# A helical minibinder against the chaperone FlgN

The target is the flagellar export chaperone FlgN from Aminiphilus.

Target sequence (possibly one domain of the protein): MVEKLVPLLEQQAQTLLELWNVVVQQREALREERLSSLQDLMKKAQALSSRARALEAAREKETNSLAGILGCAPVLSEFVPRLAEAEAGRLRSAGDGLCKAVLKLKSEMQILSRLVEQSTMLGELLIGEWRRLEGSFGTPTGGFDFRG

Starting binder, 93 residues: NLYDLGKMTNELADGYFKINMQLIEIVMKKEGEDEEDEDDSEELRALKRELRILKYLLRLLKSDKEEDSEEKRQIIRDLEEEIKKVEEEIARQ

Folding the sequences together gives this model.
Amino acid sequence: MVEKLVPLLEQQAQTLLELWNVVVQQREALREERLSSLQDLMKKAQALSSRARALEAAREKETNSLAGILGCAPVLSEFVPRLAEAEAGRLRSAGDGLCKAVLKLKSEMQILSRLVEQSTMLGELLIGEWRRLEGSFGTPTGGFDFRG
Amino acid sequence: NLYDLGKMTNELADGYFKINMQLIEIVMKKEGEDEEDEDDSEELRALKRELRILKYLLRLLKSDKEEDSEEKRQIIRDLEEEIKKVEEEIARQ
């Protein structure tokens, strides 16, 4: 009864772990200013994000199908007591794997988001500081007066 | 709880899309593609910036001929729809 749902959960977990790995590489590329690496990683990440959404749609469909077969709400706590021990074990293990992948990705995304915000904020602060100084000199922005 | 995990998965995908837009902006600035009109309102500048970022990503995806999948085609369609929405909002300004 879980032969379709368990592989979907496992594929979701794998896709999120692949995305987690890309996020780590994006963080490293950003810190090292490897722009071509960032471009390649952003394309890969968009593909993985799209796959994650497709897998979630399929998982939701199969979860609802199993709930209909078992005559219960479409939640793990209702499925486990209605399944054979081996099936319940596999379903629980796949769910735990997905949970771990979600938490790993969430944590790394928070780190990347902070780094991106810090990089943007520092650039704006430097531009703002240049404008205050240039107000004293009357020189507009542009040309070789800026860093970067 | 599978329902909560599914919701979190979608939220992570949405959040990551937003982070990627910010990353694209950083790349564009380092490549010298950061032109804004000081006479535009803050709202109009934000819309024009979003449009530039979306068009940059679209060109990046379309220029990569090595990968052609239904996933890539769907991403391109979604981007084209979002670009149209932003262009319409700019026209209303």
């Amino acid at each position: 009864m879980v032969e379709k749902l368990v592989p979907l959960l496992e594929q979701q977990a794998q896709t999120l772990l692949e995305l987690w790995n890309v996020v780590v590489q994006q963080r490293e590329a950003l810190r090292e200013e490897r722009l071509s690496s960032l471009q390649d990683l952003m394309k890969k990440a968009q593909a993985l994000s799209s796959r994650a959404r497709a897998l979630e749609a399929a998982r939701e469909k199969e979860t609802n199908s199993l709930a209909g077969i078992l005559g219960c709400a479409p939640v793990l706590s209702e499925f486990v007591p209605r399944l054979a021990e081996a099936e319940a074990g596999r379903l629980r293990s796949a769910g735990d794997g997905l949970c771990k992948a979600v938490l790993k990705l969430k944590s790394e995304m928070q780190i990347l988001s902070r780094l991106v915000e810090q990089s943007t904020m520092l650039g704006e602060l430097l531009i703002g500081e240049w404008r205050r100084l240039e107000g004293s000199f009357g020189t507009p922005t542009g040309g070789f007066d800026f860093r970067g | 709880n599978l329902y909560d995990l599914g919701k979190m998965t979608n939220e992570l995908a949405d959040g990551y899309f937003k982070i990627n837009m910010q990353l694209i902006e950083i790349v564009m600035k380092k490549e010298g593609e950061d032109e804004e009109d000081e006479d535009d309102s803050e709202e109009l500048r934000a819309l024009k910036r979003e449009l530039r970022i979306l068009k940059y990503l679209l060109r990046l995806l379309k220029s990569d001929k090595e990968e052609d999948s239904e996933e890539k085609r769907q991403i391109i369609r979604d981007l084209e729809e979002e670009i149209k929405k932003v262009e319409e909002e700019i026209a209303r300004q």

Every structure and every binding outcome described here was computed by structure prediction, and none was measured.

## Helix 1 and its Ile19, Leu23 and Ile26

The first design carried two changes: I26M, on the binder's helix 1, and E71N, on its helix 3. The predicted direction for binding was neither up nor down, so the starting binder remained the current lead. The starting binder had no pose the prediction could commit to, and neither did this version. There were therefore no trustworthy contacts to compare, before or after. Methionine and isoleucine are both hydrophobic, which may be why the exchange at 26 cost nothing visible, though E71N came with it.

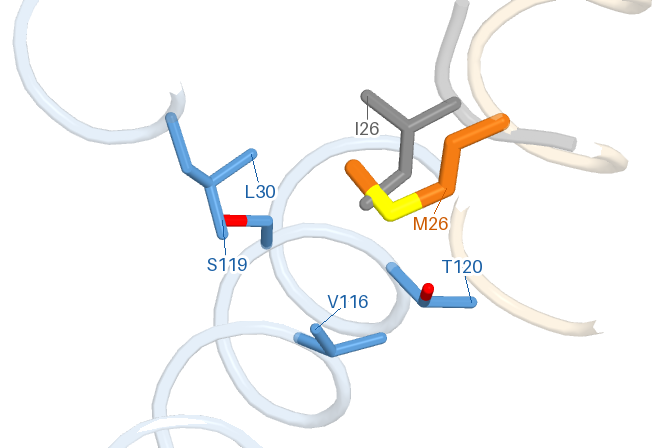
I26M, with the old side chain in gray, the new one in orange, and the target's Leu30, Val116, Ser119 and Thr120 in blue. Throughout, dashed lines are the polar contacts of just the one model drawn; some don't hold up in repeat predictions, and the text doesn't count them.

The next design made a single change on helix 1, I19A. Against the current lead, it was predicted to lose on binding, and it was set aside. The pose was again uncertain on both sides of the change, so no contact can be held responsible. Alanine is much smaller than isoleucine, and the loss of hydrophobic bulk is a plausible reason for the drop.

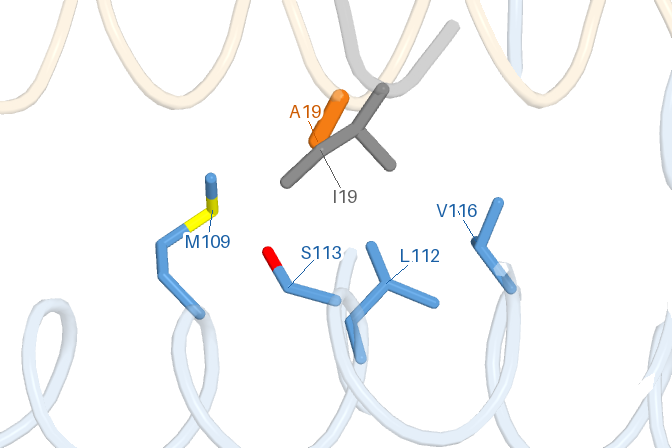
I19A, drawn with the target's Met109, Leu112, Ser113 and Val116.

Two more helix 1 positions changed together in the following design, L12I and L23R. With the current lead as the baseline, the pair was predicted to lower affinity for the target, and the starting binder stayed in front. No reliable contacts were available here either. L12I is a mild exchange between hydrophobic side chains of the same size, whereas L23R puts a positive charge where a greasy side chain had been. The arginine is the likelier culprit, but the two were never separated.

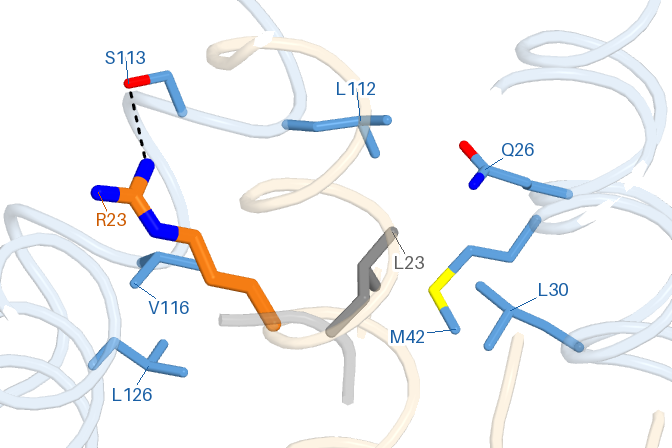
L23R, drawn with the target's Gln26, Leu30, Met42, Leu112, Ser113, Val116 and Leu126.

## Around the target's Glu33, Gln46 and Met109

The next design combined K30R, toward the end of helix 1, with I75A, on helix 3. With these changes, the binder was predicted to bind the target more tightly, and it became the current lead. It also had a pose clear enough to read. Arg30 formed a salt bridge with the target's Glu33 and lay against the target's Leu35, while Ala75 rested on the target's Gln46. Opposite charges make Arg30 and Glu33 a sensible pair, although lysine carries the same charge and its contacts in the parent were never resolved. The gain belongs to the two changes jointly.

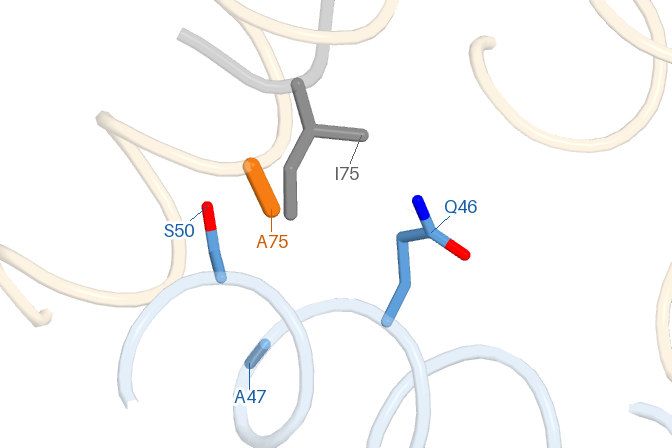
I75A, drawn with the target's Gln46, Ala47 and Ser50.

N10H followed, a single change near the start of helix 1. Predicted binding moved in no direction, and the current lead kept its place. Asn10 had only grazed the target's Glu56, and His10 did the same. Elsewhere, the binder's Ala75 lost its contact with the target's Gln46, and the binder's Asp78 lost a hydrogen bond to the target's Ser50. Both side chains at position 10 are polar and sit at the fringe, which fits the flat result.

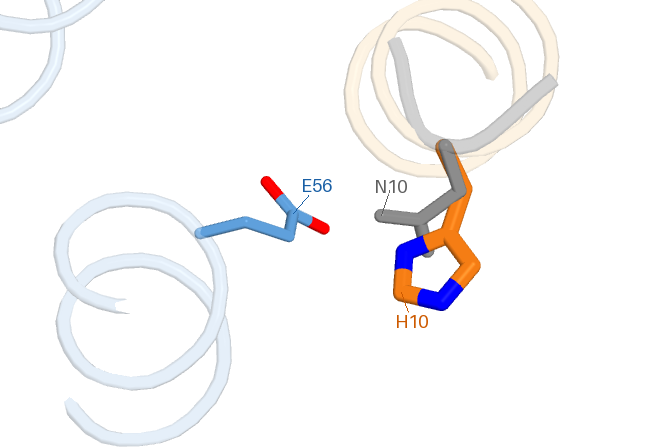
N10H, drawn with the target's Glu56.

The design after that changed one residue in the middle of helix 1, G15Q. Against the current lead, it was predicted to win on binding, and the change was carried forward. The contacts do not account for this. Gly15 had made only marginal contact with the target's Met109, and Gln15 did no more, while the hydrogen bond from the binder's Asp78 to the target's Ser50 disappeared. The benefit is best recorded as unexplained.

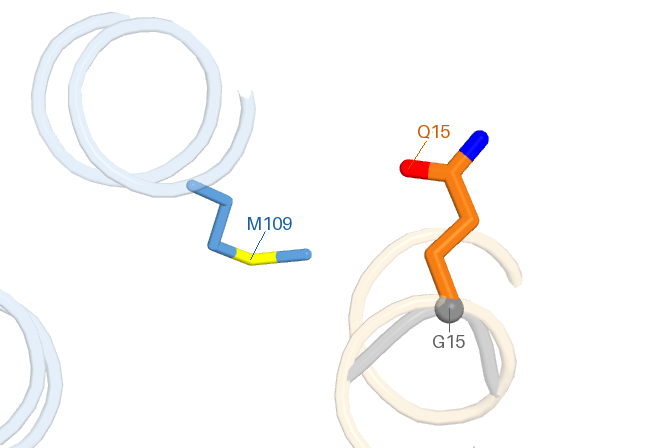
G15Q, drawn with the target's Met109.

## Helix 2 and the target's Lys43, Gln26 and Leu38

The next design changed helix 2 and the loop after it, with L57S and D64Y. Measured against the current lead in the same predictions, affinity for the target went down, and neither change was kept. Leu57 had been pressed against the target's Gln46, and Ser57 hardly reached it. Asp64 had sat against the target's Lys43; Tyr64 kept that contact and added the target's Ala47. The binder's Leu23 let go of the target's Gln26 and Leu38, and the binder's Leu60 let go of the target's Gln39. New contacts from Ile26, Val27 and Glu71 to the target's Leu30, Gln39 and Ala54 did not compensate. Serine is probably too small to do leucine's job at 57, but the tyrosine may share the blame.

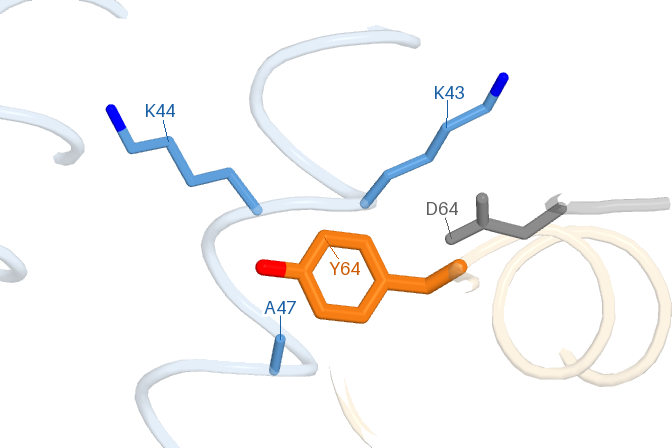
D64Y, with the old binder laid onto the new pose and the target's Lys43, Lys44 and Ala47 drawn.

Y16Q, in the middle of helix 1, came next, together with K65P in the loop. With them, the binder was predicted to bind the target about as tightly as before, so the current lead was unchanged. Tyr16 had covered the target's Leu19, Val23, Gln26, Ala45 and Met109 and hydrogen-bonded to Gln26. Gln16 kept Ala45 and Met109, picked up the target's Ser49, and hydrogen-bonded to that serine instead. Position 65 had no lasting contact with the target in either version. Glutamine is smaller than tyrosine but can still hydrogen-bond, which may explain how it held its ground despite covering less.

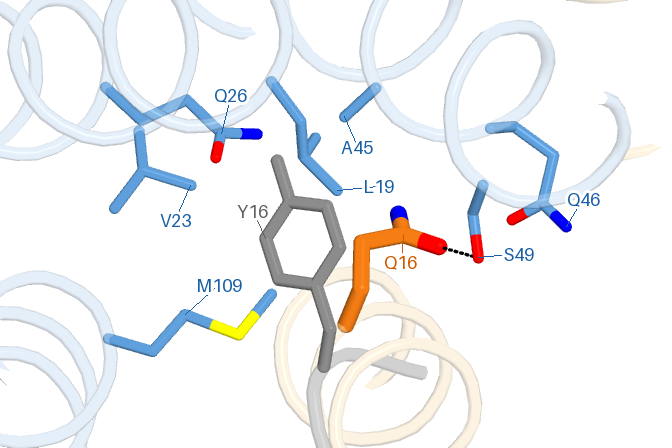
Y16Q, drawn with the target's Leu19, Val23, Gln26, Ala45, Gln46, Ser49 and Met109.

The next design paired V27S, on helix 1, with L61M, on helix 2. The predicted direction for binding was downward, and the current lead stood. Val27 had packed against the target's Leu38; Ser27 made only glancing contact with the target's Leu35, Leu38 and Met42. Met61 held the same two target residues as Leu61, Lys43 and Gln46. The binder's Leu23, Ile26 and Arg30 also lost contacts, with the target's Met42, Val116 and Leu35 respectively. A small polar serine is a poor match for leucine and methionine, so V27S is the more suspect change, though it was not tested alone.

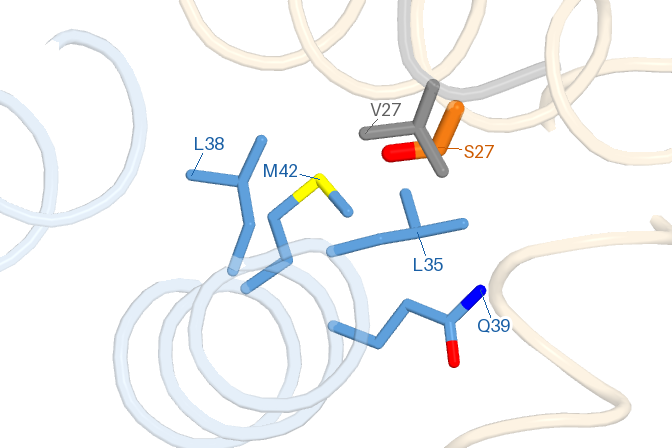
V27S, drawn with the target's Leu35, Leu38, Gln39 and Met42.

## Gln26, Arg53 and the target's stretch from Leu98 to Val116

A single change on helix 1, N20D, defined the next design. Against the current lead, it was predicted to lose on binding by a wide margin, and it was dropped. Asn20 had hydrogen-bonded to the target's Gln26. With Asp20 the prediction no longer settled on a pose, which leaves no new contacts to show why so small a change should cost so much.

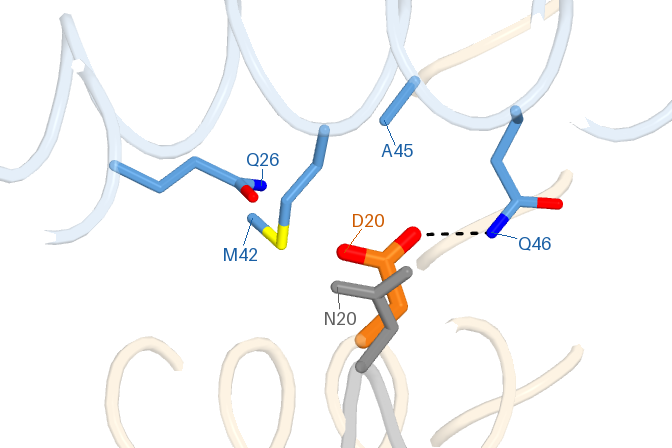
N20D, drawn with the target's Gln26, Met42, Ala45 and Gln46.

L5S and F17L, both on helix 1, were then changed together. The pair was predicted to lower affinity relative to the current lead, and was not kept. Leu5 had packed against the target's Leu98 and Cys99; Ser5 sat against Leu98 and Val102. Phe17 had only brushed the target's Gln46 and Arg53, and Leu17 brushed Gln46 alone. The binder's Leu2 also lost the target's Leu9, while its Thr9 gained the target's Ala52. Serine is polar, and this part of the target is largely hydrophobic, so L5S is a reasonable suspect, with F17L not excluded.

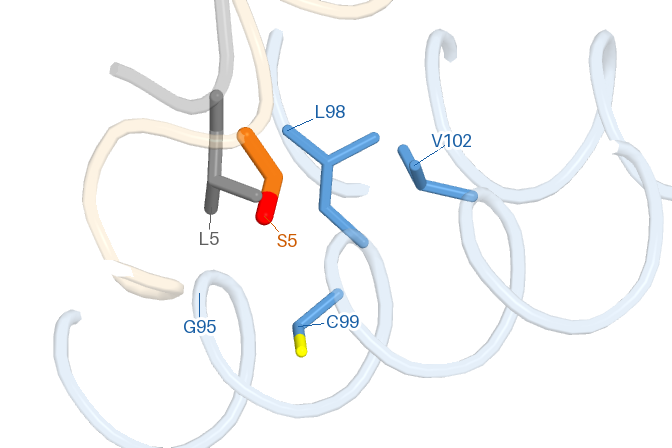
L5S, drawn with the target's Gly95, Leu98, Cys99 and Val102.

The following design again changed two helix 1 residues, L12F and D14E. With them, the binder was predicted to bind the target far less tightly, and the current lead held. Leu12 had packed on the target's Val102, Leu105, Lys106 and Met109, and Phe12 kept all but Val102. Asp14 had formed a salt bridge with the target's Arg53, and Glu14 made no lasting contact at all. Since glutamate has the same charge, its greater length may be what failed to suit Arg53. The bulkier phenylalanine could equally have contributed.

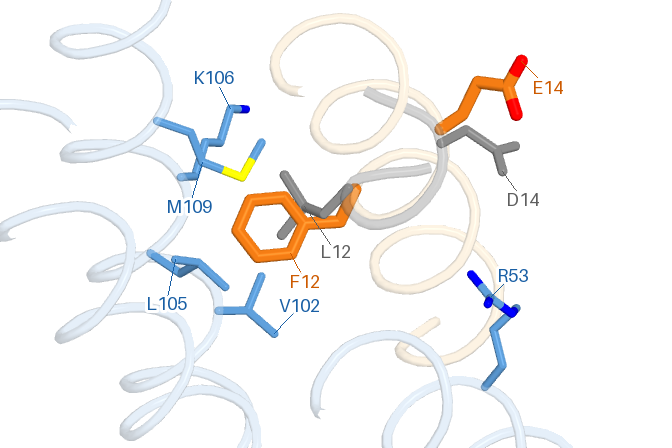
L12F and D14E, drawn with the target's Arg53, Val102, Leu105, Lys106 and Met109.

Three helix 1 changes came together next: Q15A, I19M and I26E. The predicted direction for binding was steeply downward, and none was retained. In the current lead, Gln15 lightly touched the target's Met109, Ile19 packed on the target's Met109, Leu112 and Ser113, and Ile26 packed on the target's Val116. The new design had no dependable pose, so all three contacts went unreplaced. A negative charge at 26, facing a valine, is the most obvious mismatch, but the design cannot apportion the loss.

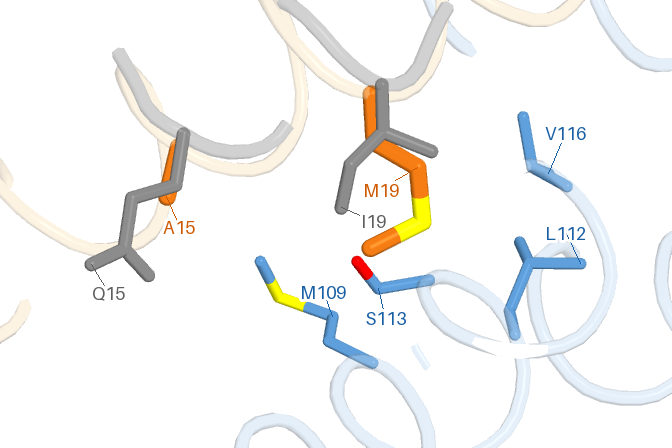
I19M and Q15A, drawn with the target's Met109, Leu112, Ser113 and Val116.

## Met42, Gln39 and the helix 3 contact with Arg53

The next design combined I24A on helix 1, E67S in the loop and D78F on helix 3. Against the current lead, it was predicted to win on binding by a large margin, and all three changes were carried forward. Ile24 had packed on the target's Met42, which Ala24 only skimmed. Position 67 had no lasting contact before or after. Asp78 had lightly touched the target's Ser50, whereas Phe78 packed on the target's Arg53. The binder's Ile26, Val27 and Leu60 gained the target's Leu30, Gln39 and Met42, while its Leu23 lost Leu38 and Met42. Aromatic rings pair well with arginine, so D78F is an attractive explanation, but the three changes were not separated.

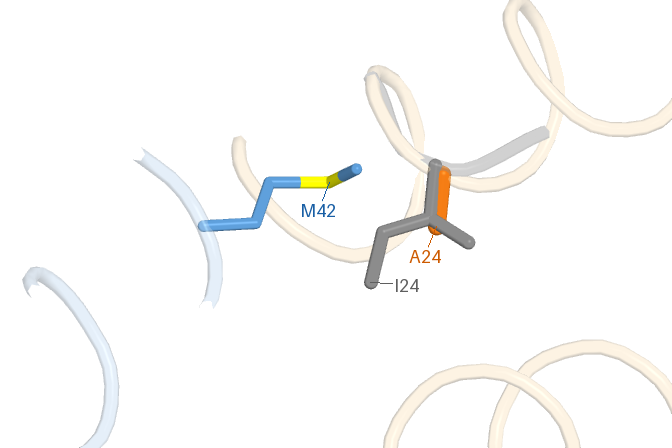
I24A, drawn with the target's Met42.

E31R, L61N and D64S followed, spread over helix 1, helix 2 and the loop beyond it. Relative to the current lead, predicted affinity for the target fell, and the changes were discarded. Glu31 had hydrogen-bonded to the target's Gln39; Arg31 only skirted the target's Leu35, Ser36 and Gln39. Leu61 had packed on the target's Lys43 and Gln46, and Asn61 replaced that with a hydrogen bond to Gln46. Asp64 had sat against Lys43, which Ser64 scarcely reached. Serine has no charge to offer a lysine, which may be part of the loss.

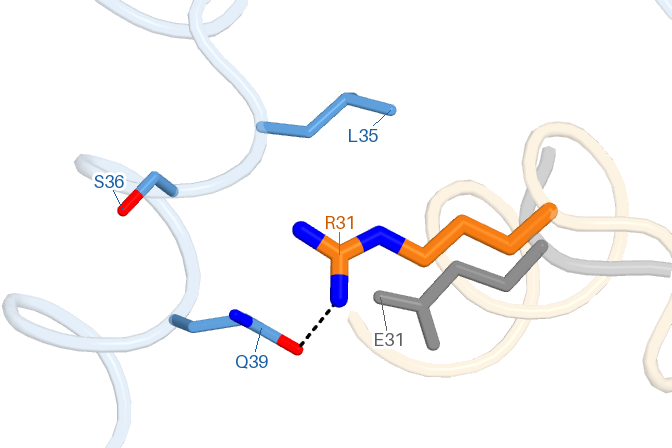
E31R, drawn with the target's Leu35, Ser36 and Gln39.

The next design brought Y16Q and N20D together on helix 1. With both, the binder was predicted to bind the target more tightly, and it became the current lead. Gln16 kept the target's Leu19, Ala45 and Met109 and the hydrogen bond to Gln26, giving up only the packing on Val23 and Gln26. Asp20 hydrogen-bonded to the target's Gln26 and Gln46 and packed on Met42 and Gln46, where Asn20 had only the bond to Gln26. The binder's Leu23 regained Leu38 and Met42. Polar side chains suit the two target glutamines. Yet N20D alone had been heavily unfavorable in an earlier lead, so its value appears to depend on its surroundings, whether Gln16 or the changes made since.

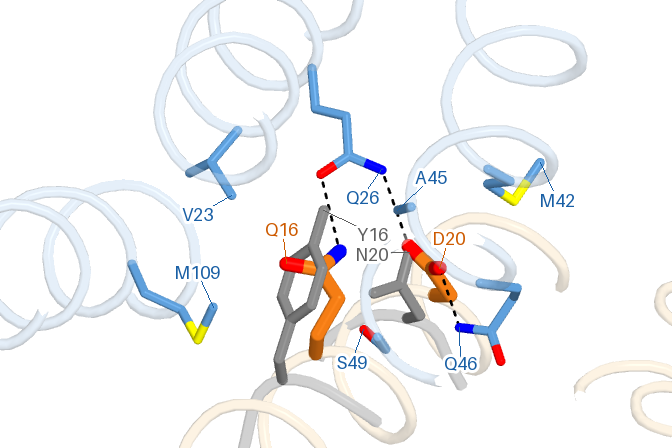
Y16Q and N20D, drawn with the target's Val23, Gln26, Met42, Ala45, Gln46, Ser49 and Met109.

## What this target wants from a binder

That last design was the best of the run, predicted to bind far better than the starting binder and with a confident interface.

Best binder: NLYDLGKMTNELADQQFKIDMQLAEIVMKREGEDEEDEDDSEELRALKRELRILKYLLRLLKSDKESDSEEKRQAIRFLEEEIKKVEEEIARQ

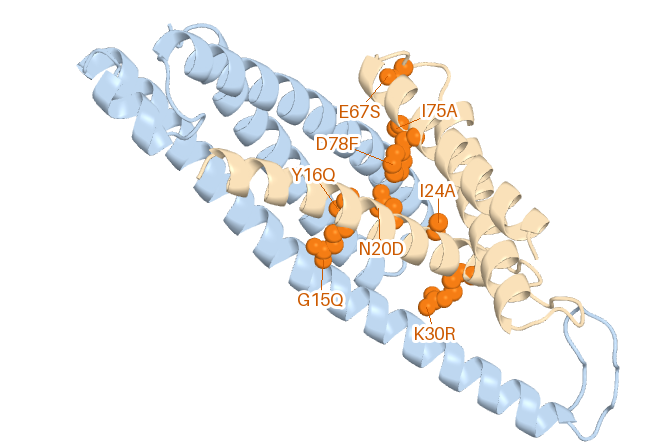
The whole complex, with the target in pale blue, the binder in pale orange, and the side chains that differ from the start as orange spheres.

The predictions favor a hydrophobic stripe along the binder's helix 1. Leu5 and Leu12 meet the target's Leu98 to Met109 stretch, Ile19 meets Met109 and Leu112, and Leu23, Ile26 and Val27 continue toward Leu30, Leu38 and Val116. Position 19 has the clearest support, because trimming it to alanine lost on its own. Serine at 5 or 27, and a charge at 23 or 26, appeared only in losing combinations and are best avoided. Methionine at 26 seemed tolerable.

Polar and charged side chains are favored at specific points beside that stripe. Asp14 pairs with the target's Arg53, and glutamate looked like a poor substitute. Arg30 pairs with Glu33, and Glu31 bonds to Gln39. Glutamine at 16 with aspartate at 20 serves Gln26 and Gln46, but aspartate at 20 should not be assumed to work in every background. Glutamine at 15 helped by itself, for reasons the contacts do not reveal.

On helix 2, leucines at 57, 60 and 61 cover the target's Gln39, Met42, Lys43 and Gln46, and Asp64 complements Lys43. Both replacements tried at 64, and serine at 57, came in losing designs. On helix 3, a small alanine at 75 beside Gln46 and an aromatic at 78 against Arg53 belonged to winning combinations, so both are sensible starting points, though neither has been proven alone.